Interviewer: The target is a heavy-metal-associated domain-containing protein from unclassified Methanoregula, possibly just one domain of it: MTEQERNKPEPGSAGTAAMKEIVINVGGMMCGHCIKRTEAALGRLPGVTRATVSLEKKQVAVVFDPSRSSPDDMKKAIVGAGYQYLGYTGEA

The starting nanobody, numbered sequentially along the chain, is: QVQLVESGGGLVQAGGSLRLSCAASRSISSFLYIGWYRQAPGKQRELVADIISDGDTFYADSVKGRFTIARDNAKNTAYLQMNSLKPEDTAVYYCNARESLESDEQLWGQGTQVTVSS

This is the structural model for those sequences.
Amino acid sequence: MTEQERNKPEPGSAGTAAMKEIVINVGGMMCGHCIKRTEAALGRLPGVTRATVSLEKKQVAVVFDPSRSSPDDMKKAIVGAGYQYLGYTGEA
Amino acid sequence: QVQLVESGGGLVQAGGSLRLSCAASRSISSFLYIGWYRQAPGKQRELVADIISDGDTFYADSVKGRFTIARDNAKNTAYLQMNSLKPEDTAVYYCNARESLESDEQLWGQGTQVTVSS
Repeated sequence: MTEQERNKPEPGSAGTAAMKEIVINVGGMMCGHCIKRTEAALGRLPGVTRATVSLEKKQVAVVFDPSRSSPDDMKKAIVGAGYQYLGYTGEA
Repeated sequence: QVQLVESGGGLVQAGGSLRLSCAASRSISSFLYIGWYRQAPGKQRELVADIISDGDTFYADSVKGRFTIARDNAKNTAYLQMNSLKPEDTAVYYCNARESLESDEQLWGQGTQVTVSS
């Protein structure tokens, strides 16, 4: 257990039990707009509440409601934004 | 609560032009995105164009080269210039935006009808 996990604010009781997190591997994120473009593309999906882009790791961590969106929806969003979808890890 | 007010729709002949406006009730310069979807009868709603917070734009392939999205941050308004209109562009056009991932779900305008006659 890390200091960050112990110190995180608890979210409210509503809705957090349904949220999932995956980490998507993304190719082609080379431009200055890539962080914001990826955030916007994923933010168009219903139930996505966080998208944290790492240009260093070529990944985006996505927090979402699996009853409203799926990893396949995220693949379409990423490809539609002009990037390569290279799979994901985590429980969907 | 942010409100989106759409205008500029109507009936136009094929090959003609229309300009849609979407006025927001507060500043849009930092919105995650603002833009338009459209929905034709019997079809799913589709993304047409947007502008993201850093000013970059995105267009659906079906409208590239014909439609131009812009925003006027001083007026809190986004514009969709639609040129070379085709009957296939006939749809209800919905302004759509999201301020941030952390605050709210997507915001939707009421929709404006665009009808392109052949």

Designer: All structures and outcomes here are computed predictions, with nothing measured by experiment.

Interviewer: What does Gln106Gly do in the nanobody's CDR3?

Designer: Computed binding goes down. Gln106 rests against target Arg44 and hydrogen-bonds to its backbone, while glycine makes no lasting contact. Binder Tyr33 also loses touch with target Gly43. The glutamine's reach and polar tip probably help secure this helix.

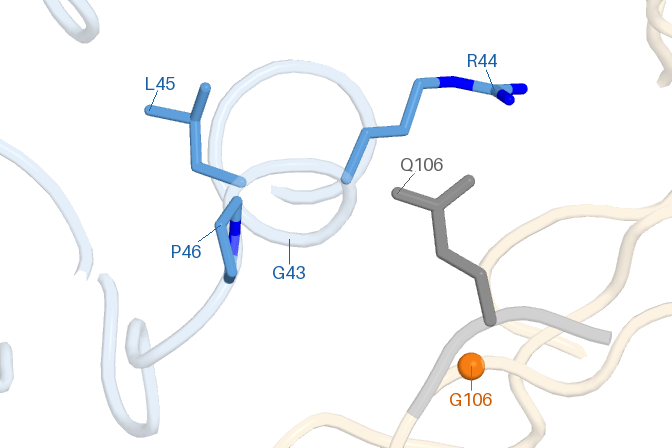
Gln106Gly beside target Gly43 and Arg44, with the old side chain gray, the new residue orange and target residues blue. These views use one predicted model apiece and draw its polar contacts as dashes; the text follows the consensus of the predictions, so the two can differ.

Interviewer: And Tyr33Asn/Glu105Asp, in CDR1 and CDR3?

Designer: The pair is predicted to be severely damaging, and no reliable pose emerges. Tyr33 lies against target Ala40, Gly43 and Arg44, whereas Glu105 has no stable contact. That makes the lost ring the likelier cause, though the two changes aren't separated.

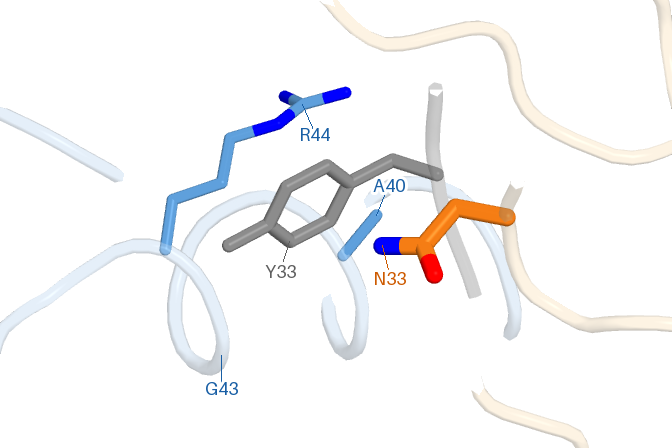
Tyr33Asn with target Ala40, Gly43 and Arg44.

Interviewer: How does Asp54Ser fare in CDR2?

Designer: It lowers computed binding. Asp54 hydrogen-bonds to target His33 and touches both that residue and Lys36. Serine keeps only the Lys36 contact, perhaps because it is shorter and lacks a charge to complement this basic patch.

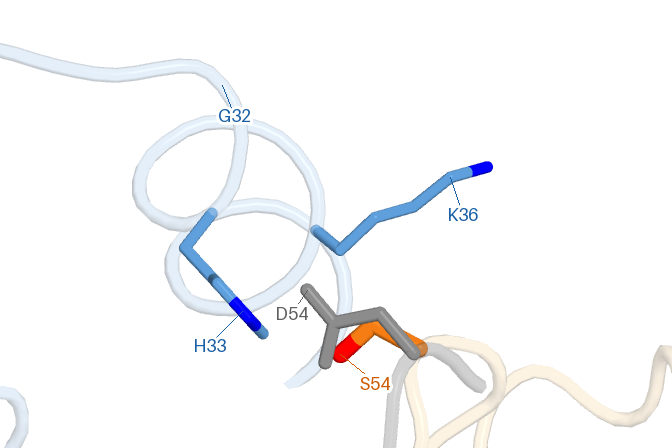
Asp54Ser near target His33 and Lys36.

Interviewer: What about Tyr33Lys?

Designer: That is predicted to be damaging. Lysine keeps none of the tyrosine's contacts, and the pose shifts. Binder Leu32 moves from target Glu39 and Ala40 to Lys36, and framework Tyr37 loses its hydrogen bond to target Arg44. New contacts from binder Ser53 and Phe58 don't compensate. A flexible positive chain seems a poor substitute for a ring beside an arginine.

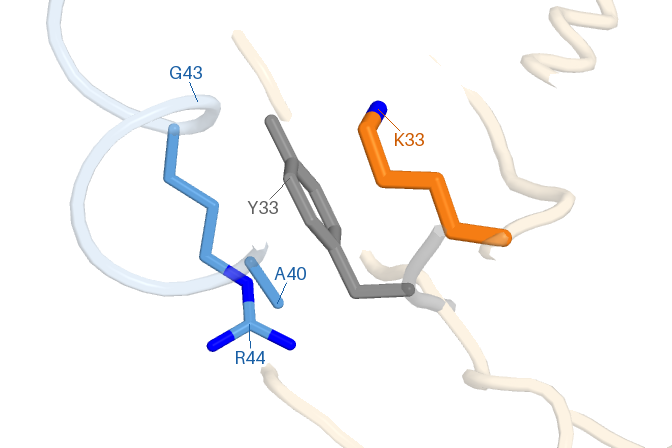
Tyr33Lys with target Ala40, Gly43 and Arg44.

Interviewer: What happens with Leu32Ala, next door in CDR1?

Designer: Computed binding falls sharply, with no dependable placement for the nanobody. Leu32 covers target Glu39 and Ala40. Alanine may be too small to supply that nonpolar surface or to support the loop.

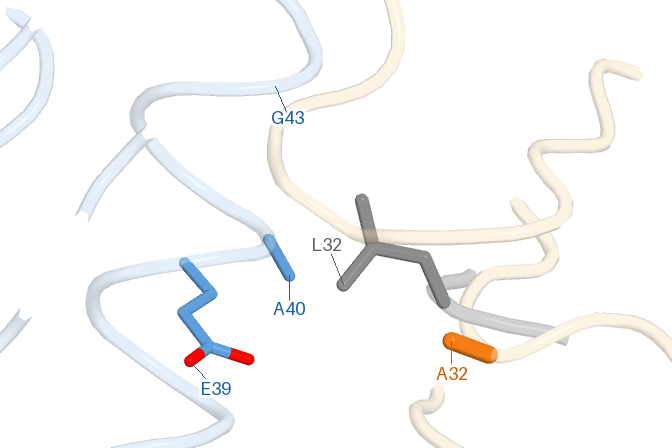
Leu32Ala, overlaid on the baseline pose, near target Glu39 and Ala40.

Interviewer: And Asp54Asn/Arg98Lys, in CDR2 and CDR3?

Designer: Together they bring computed binding down. Asparagine, like serine, keeps target Lys36 but loses His33. Arg98 hydrogen-bonds to the backbones of target Gly43 and Val48, while lysine, lacking arginine's broad tip, reaches only Gly43. Binder Tyr33 also leaves Gly43, and Asp56 loses its salt bridge to target Arg37. Either change could be responsible.

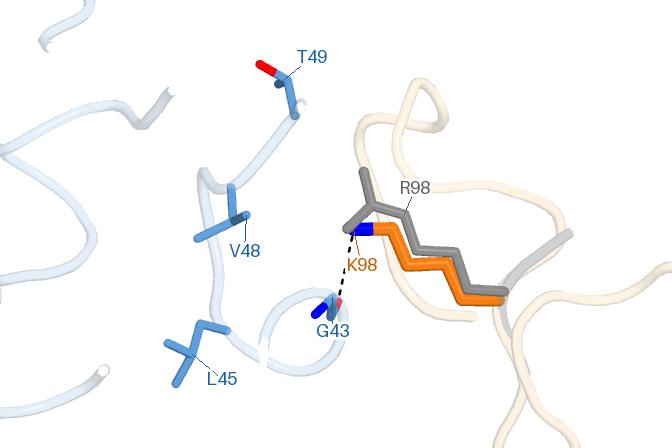
Arg98Lys near target Gly43 and Val48.

Interviewer: What does Ile52Thr do in CDR2?

Designer: It is predicted to be advantageous, and this design becomes the baseline. Threonine sits against target Lys36 and Arg37 just as isoleucine does. A smaller, more polar residue may suit those charged neighbors, but the contacts don't explain the gain. Binder Tyr33 actually loses Gly43, and Gln106 stops nestling against Arg44.

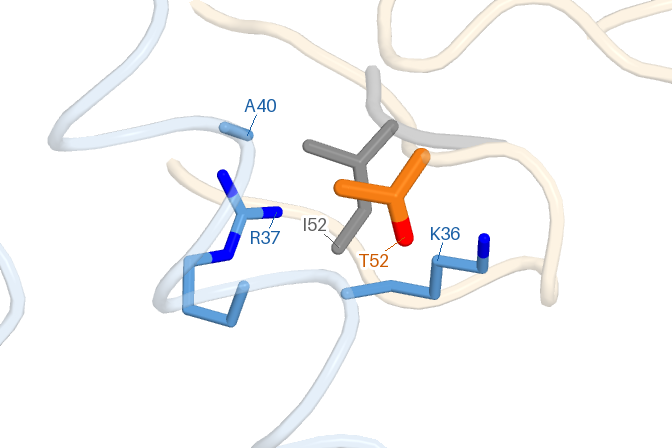
Ile52Thr with target Lys36, Arg37 and Ala40.

Interviewer: With Thr52 in place, how about Asp56Phe/Leu101Ile, in CDR2 and CDR3?

Designer: Computed binding drops steeply. Asp56 touches target His33 and holds Arg37 through a salt bridge and a backbone hydrogen bond, whereas phenylalanine merely leans on Arg37. Ile101 keeps target Arg50 and Ala51, trading Thr49 for Gly43 and Val48. Elsewhere, the binder's Tyr37 loses its bond to Arg44, Asp50 its salt bridge to Arg37, and Thr52 its contact with Lys36. This pair alone can't apportion the blame.

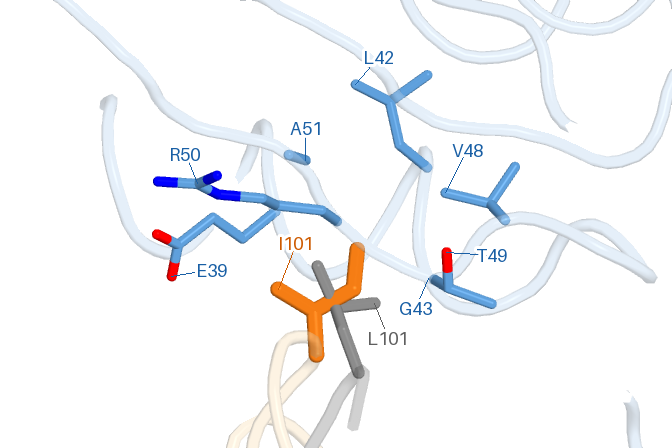
Leu101Ile near target Gly43, Val48, Thr49, Arg50 and Ala51.

Interviewer: What comes of Tyr33Gln?

Designer: It is predicted to be highly damaging, and the model finds no convincing complex. In the baseline, the ring lies on target Ala40 and Arg44. Glutamine can form hydrogen bonds, but presumably can't replace that broad, flat surface.

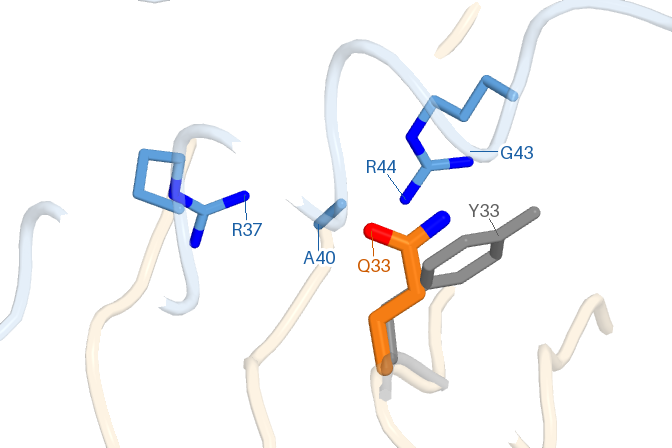
Tyr33Gln, overlaid on the baseline pose, near target Ala40 and Arg44.

Interviewer: And Leu32Gly/Leu101Ile?

Designer: Computed binding goes far down, leaving the pose uncertain. Glycine removes the side chain covering target Glu39 and Ala40, while isoleucine reshapes the one against Thr49, Arg50 and Ala51. The alanine result suggests that trimming Leu32 could be enough, though Ile101 may contribute.

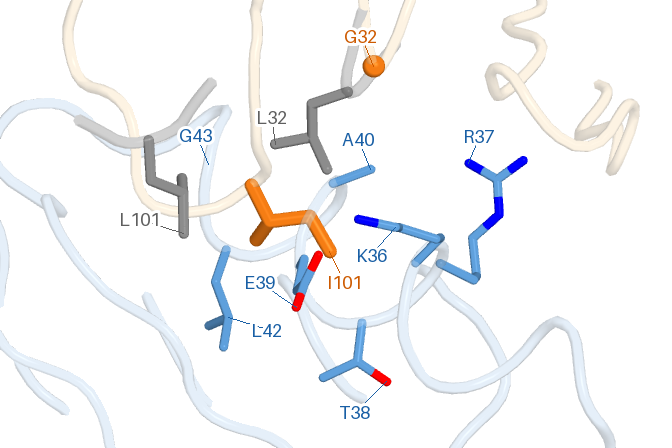
Leu32Gly/Leu101Ile, overlaid on the baseline pose, near target Glu39, Ala40 and Gly43.

Interviewer: How does Tyr33Arg fare?

Designer: The prediction is that it is very damaging, again without a trustworthy pose. Arginine has a flat tip, but it would bring positive charge to the spot where tyrosine meets target Ala40 and Arg44. Since neutral glutamine also fares badly, the missing ring is probably the common problem.

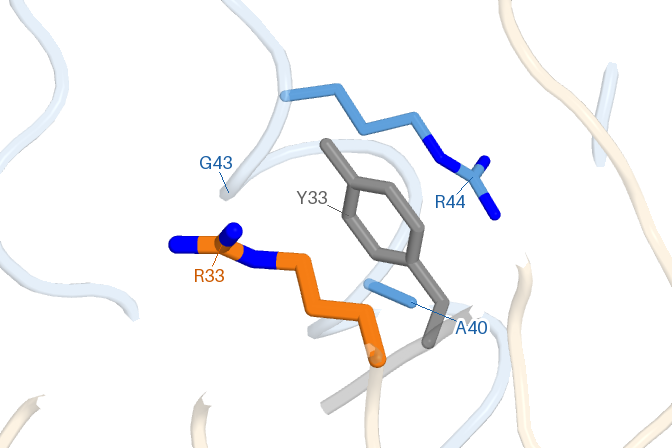
Tyr33Arg with target Ala40, Gly43 and Arg44.

Interviewer: What about Asp56Tyr?

Designer: Computed binding goes down a long way. Tyrosine touches target His33 and Arg37 and hydrogen-bonds to the latter, but the salt bridge is gone. As in the Phe56 design, binder Tyr37 loses its bond to Arg44 and Asp50 its bridge to Arg37. Thr52 also slips off Arg37. A bulky ring here seems to disturb the surrounding polar network.

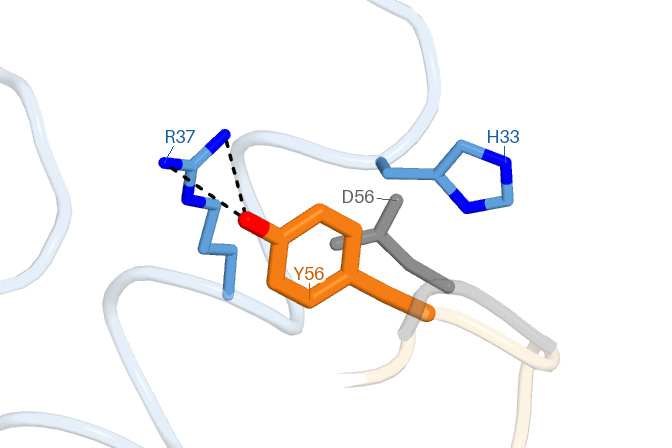
Asp56Tyr between target His33 and Arg37.

Interviewer: And Ser53Pro/Asp54Ile, both in CDR2?

Designer: That combination is predicted to be severely damaging, with no settled binding mode. Ser53 only grazes target Lys36, but proline could constrain the loop. Isoleucine can't reproduce Asp54's hydrogen bond to target His33. Either effect, or both, might matter.

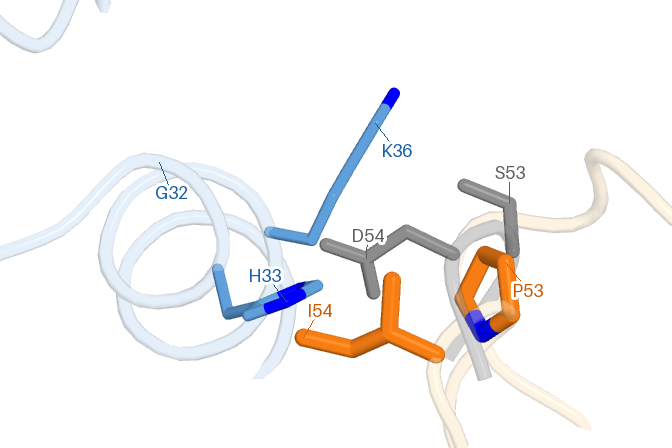
Ser53Pro/Asp54Ile near target His33 and Lys36.

Interviewer: What does Phe58Trp do, further along CDR2?

Designer: Computed binding goes up, so Trp58 joins Thr52 in the baseline. Phenylalanine only brushes target Arg37 and Gly80. The larger tryptophan settles against Arg37 and hydrogen-bonds to the Gly80 backbone. Its extra reach and ring NH, a donor that phenylalanine lacks, plausibly explain the gain.

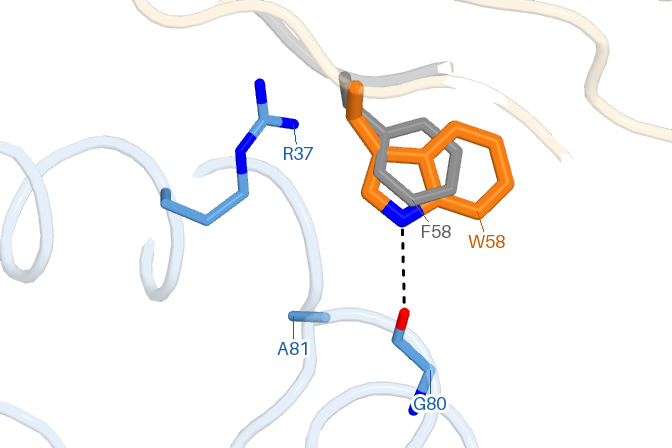
Phe58Trp with target Arg37, Gly80 and Ala81.

Interviewer: How about Tyr33Phe/Leu101Phe?

Designer: The pair is predicted to be advantageous, and both changes enter the baseline. Phe33 keeps target Ala40 and Arg44, suggesting that the hydroxyl is dispensable. Leu101 touches only Arg50 and Ala51 in the preceding baseline, while Phe101 also spreads over Glu39, Gly43, Val48 and Thr49. Binder Tyr37 now lies against Arg44, although Leu32 leaves Glu39 and Ala40. The wider coverage is a plausible cause, but neither change is isolated.

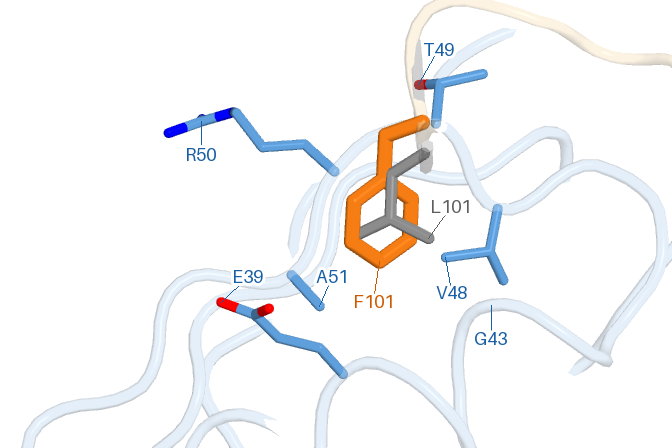
Leu101Phe with target Glu39, Gly43, Val48, Thr49, Arg50 and Ala51.

Interviewer: And Asp56Gly?

Designer: It is predicted to be tolerated, with computed binding about level, so the baseline keeps Asp56. Glycine gives up the target His33 contact and the Arg37 salt bridge, yet retains the backbone hydrogen bond to Arg37. The aromatic replacements therefore probably suffer more from bulk than from lost charge.

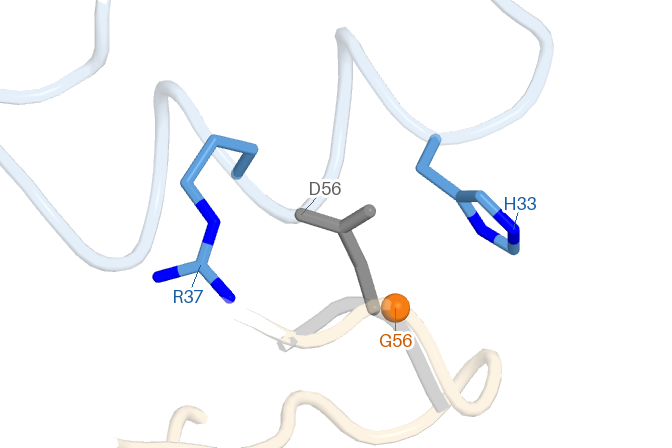
Asp56Gly near target His33 and Arg37.

Interviewer: Which design is best overall?

Designer: The one carrying Tyr33Phe/Ile52Thr/Phe58Trp/Leu101Phe, with a confidently modelled interface and computed binding far above the start: QVQLVESGGGLVQAGGSLRLSCAASRSISSFLFIGWYRQAPGKQRELVADITSDGDTWYADSVKGRFTIARDNAKNTAYLQMNSLKPEDTAVYYCNARESFESDEQLWGQGTQVTVSS

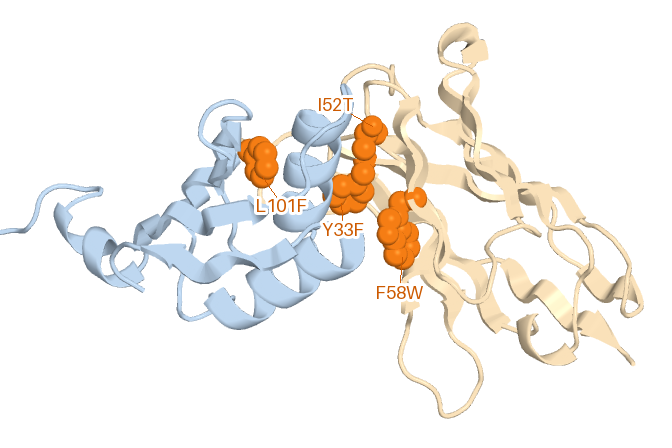
The final complex, with the target pale blue, the binder pale orange and the changed side chains as orange spheres.

Interviewer: What does this target want from a binder?

Designer: The predictions favor surrounding target Arg44 with an aromatic ring at binder position 33, framework Tyr37 and Leu47, and polar partners Asp50, Asn96 and Gln106. Asp50 also pairs with target Arg37. Along the basic stretch of target His33, Lys36 and Arg37, they favor threonine at binder position 52, aspartate at 54, and aspartate or glycine at 56. Exposed target backbone suits hydrogen-bond donors, with Trp58 reaching Gly80 and Arg98 reaching Gly43 and Val48. Phenylalanine at 101, favored together with Phe33, covers the patch between helix and strand.

They disfavor polar or positive nonaromatic residues at 33, large rings at 56, and removing the aspartate at 54 or the glutamine side chain at 106. Shrinking Leu32 also looks risky, although it has no steady target contact in the final model.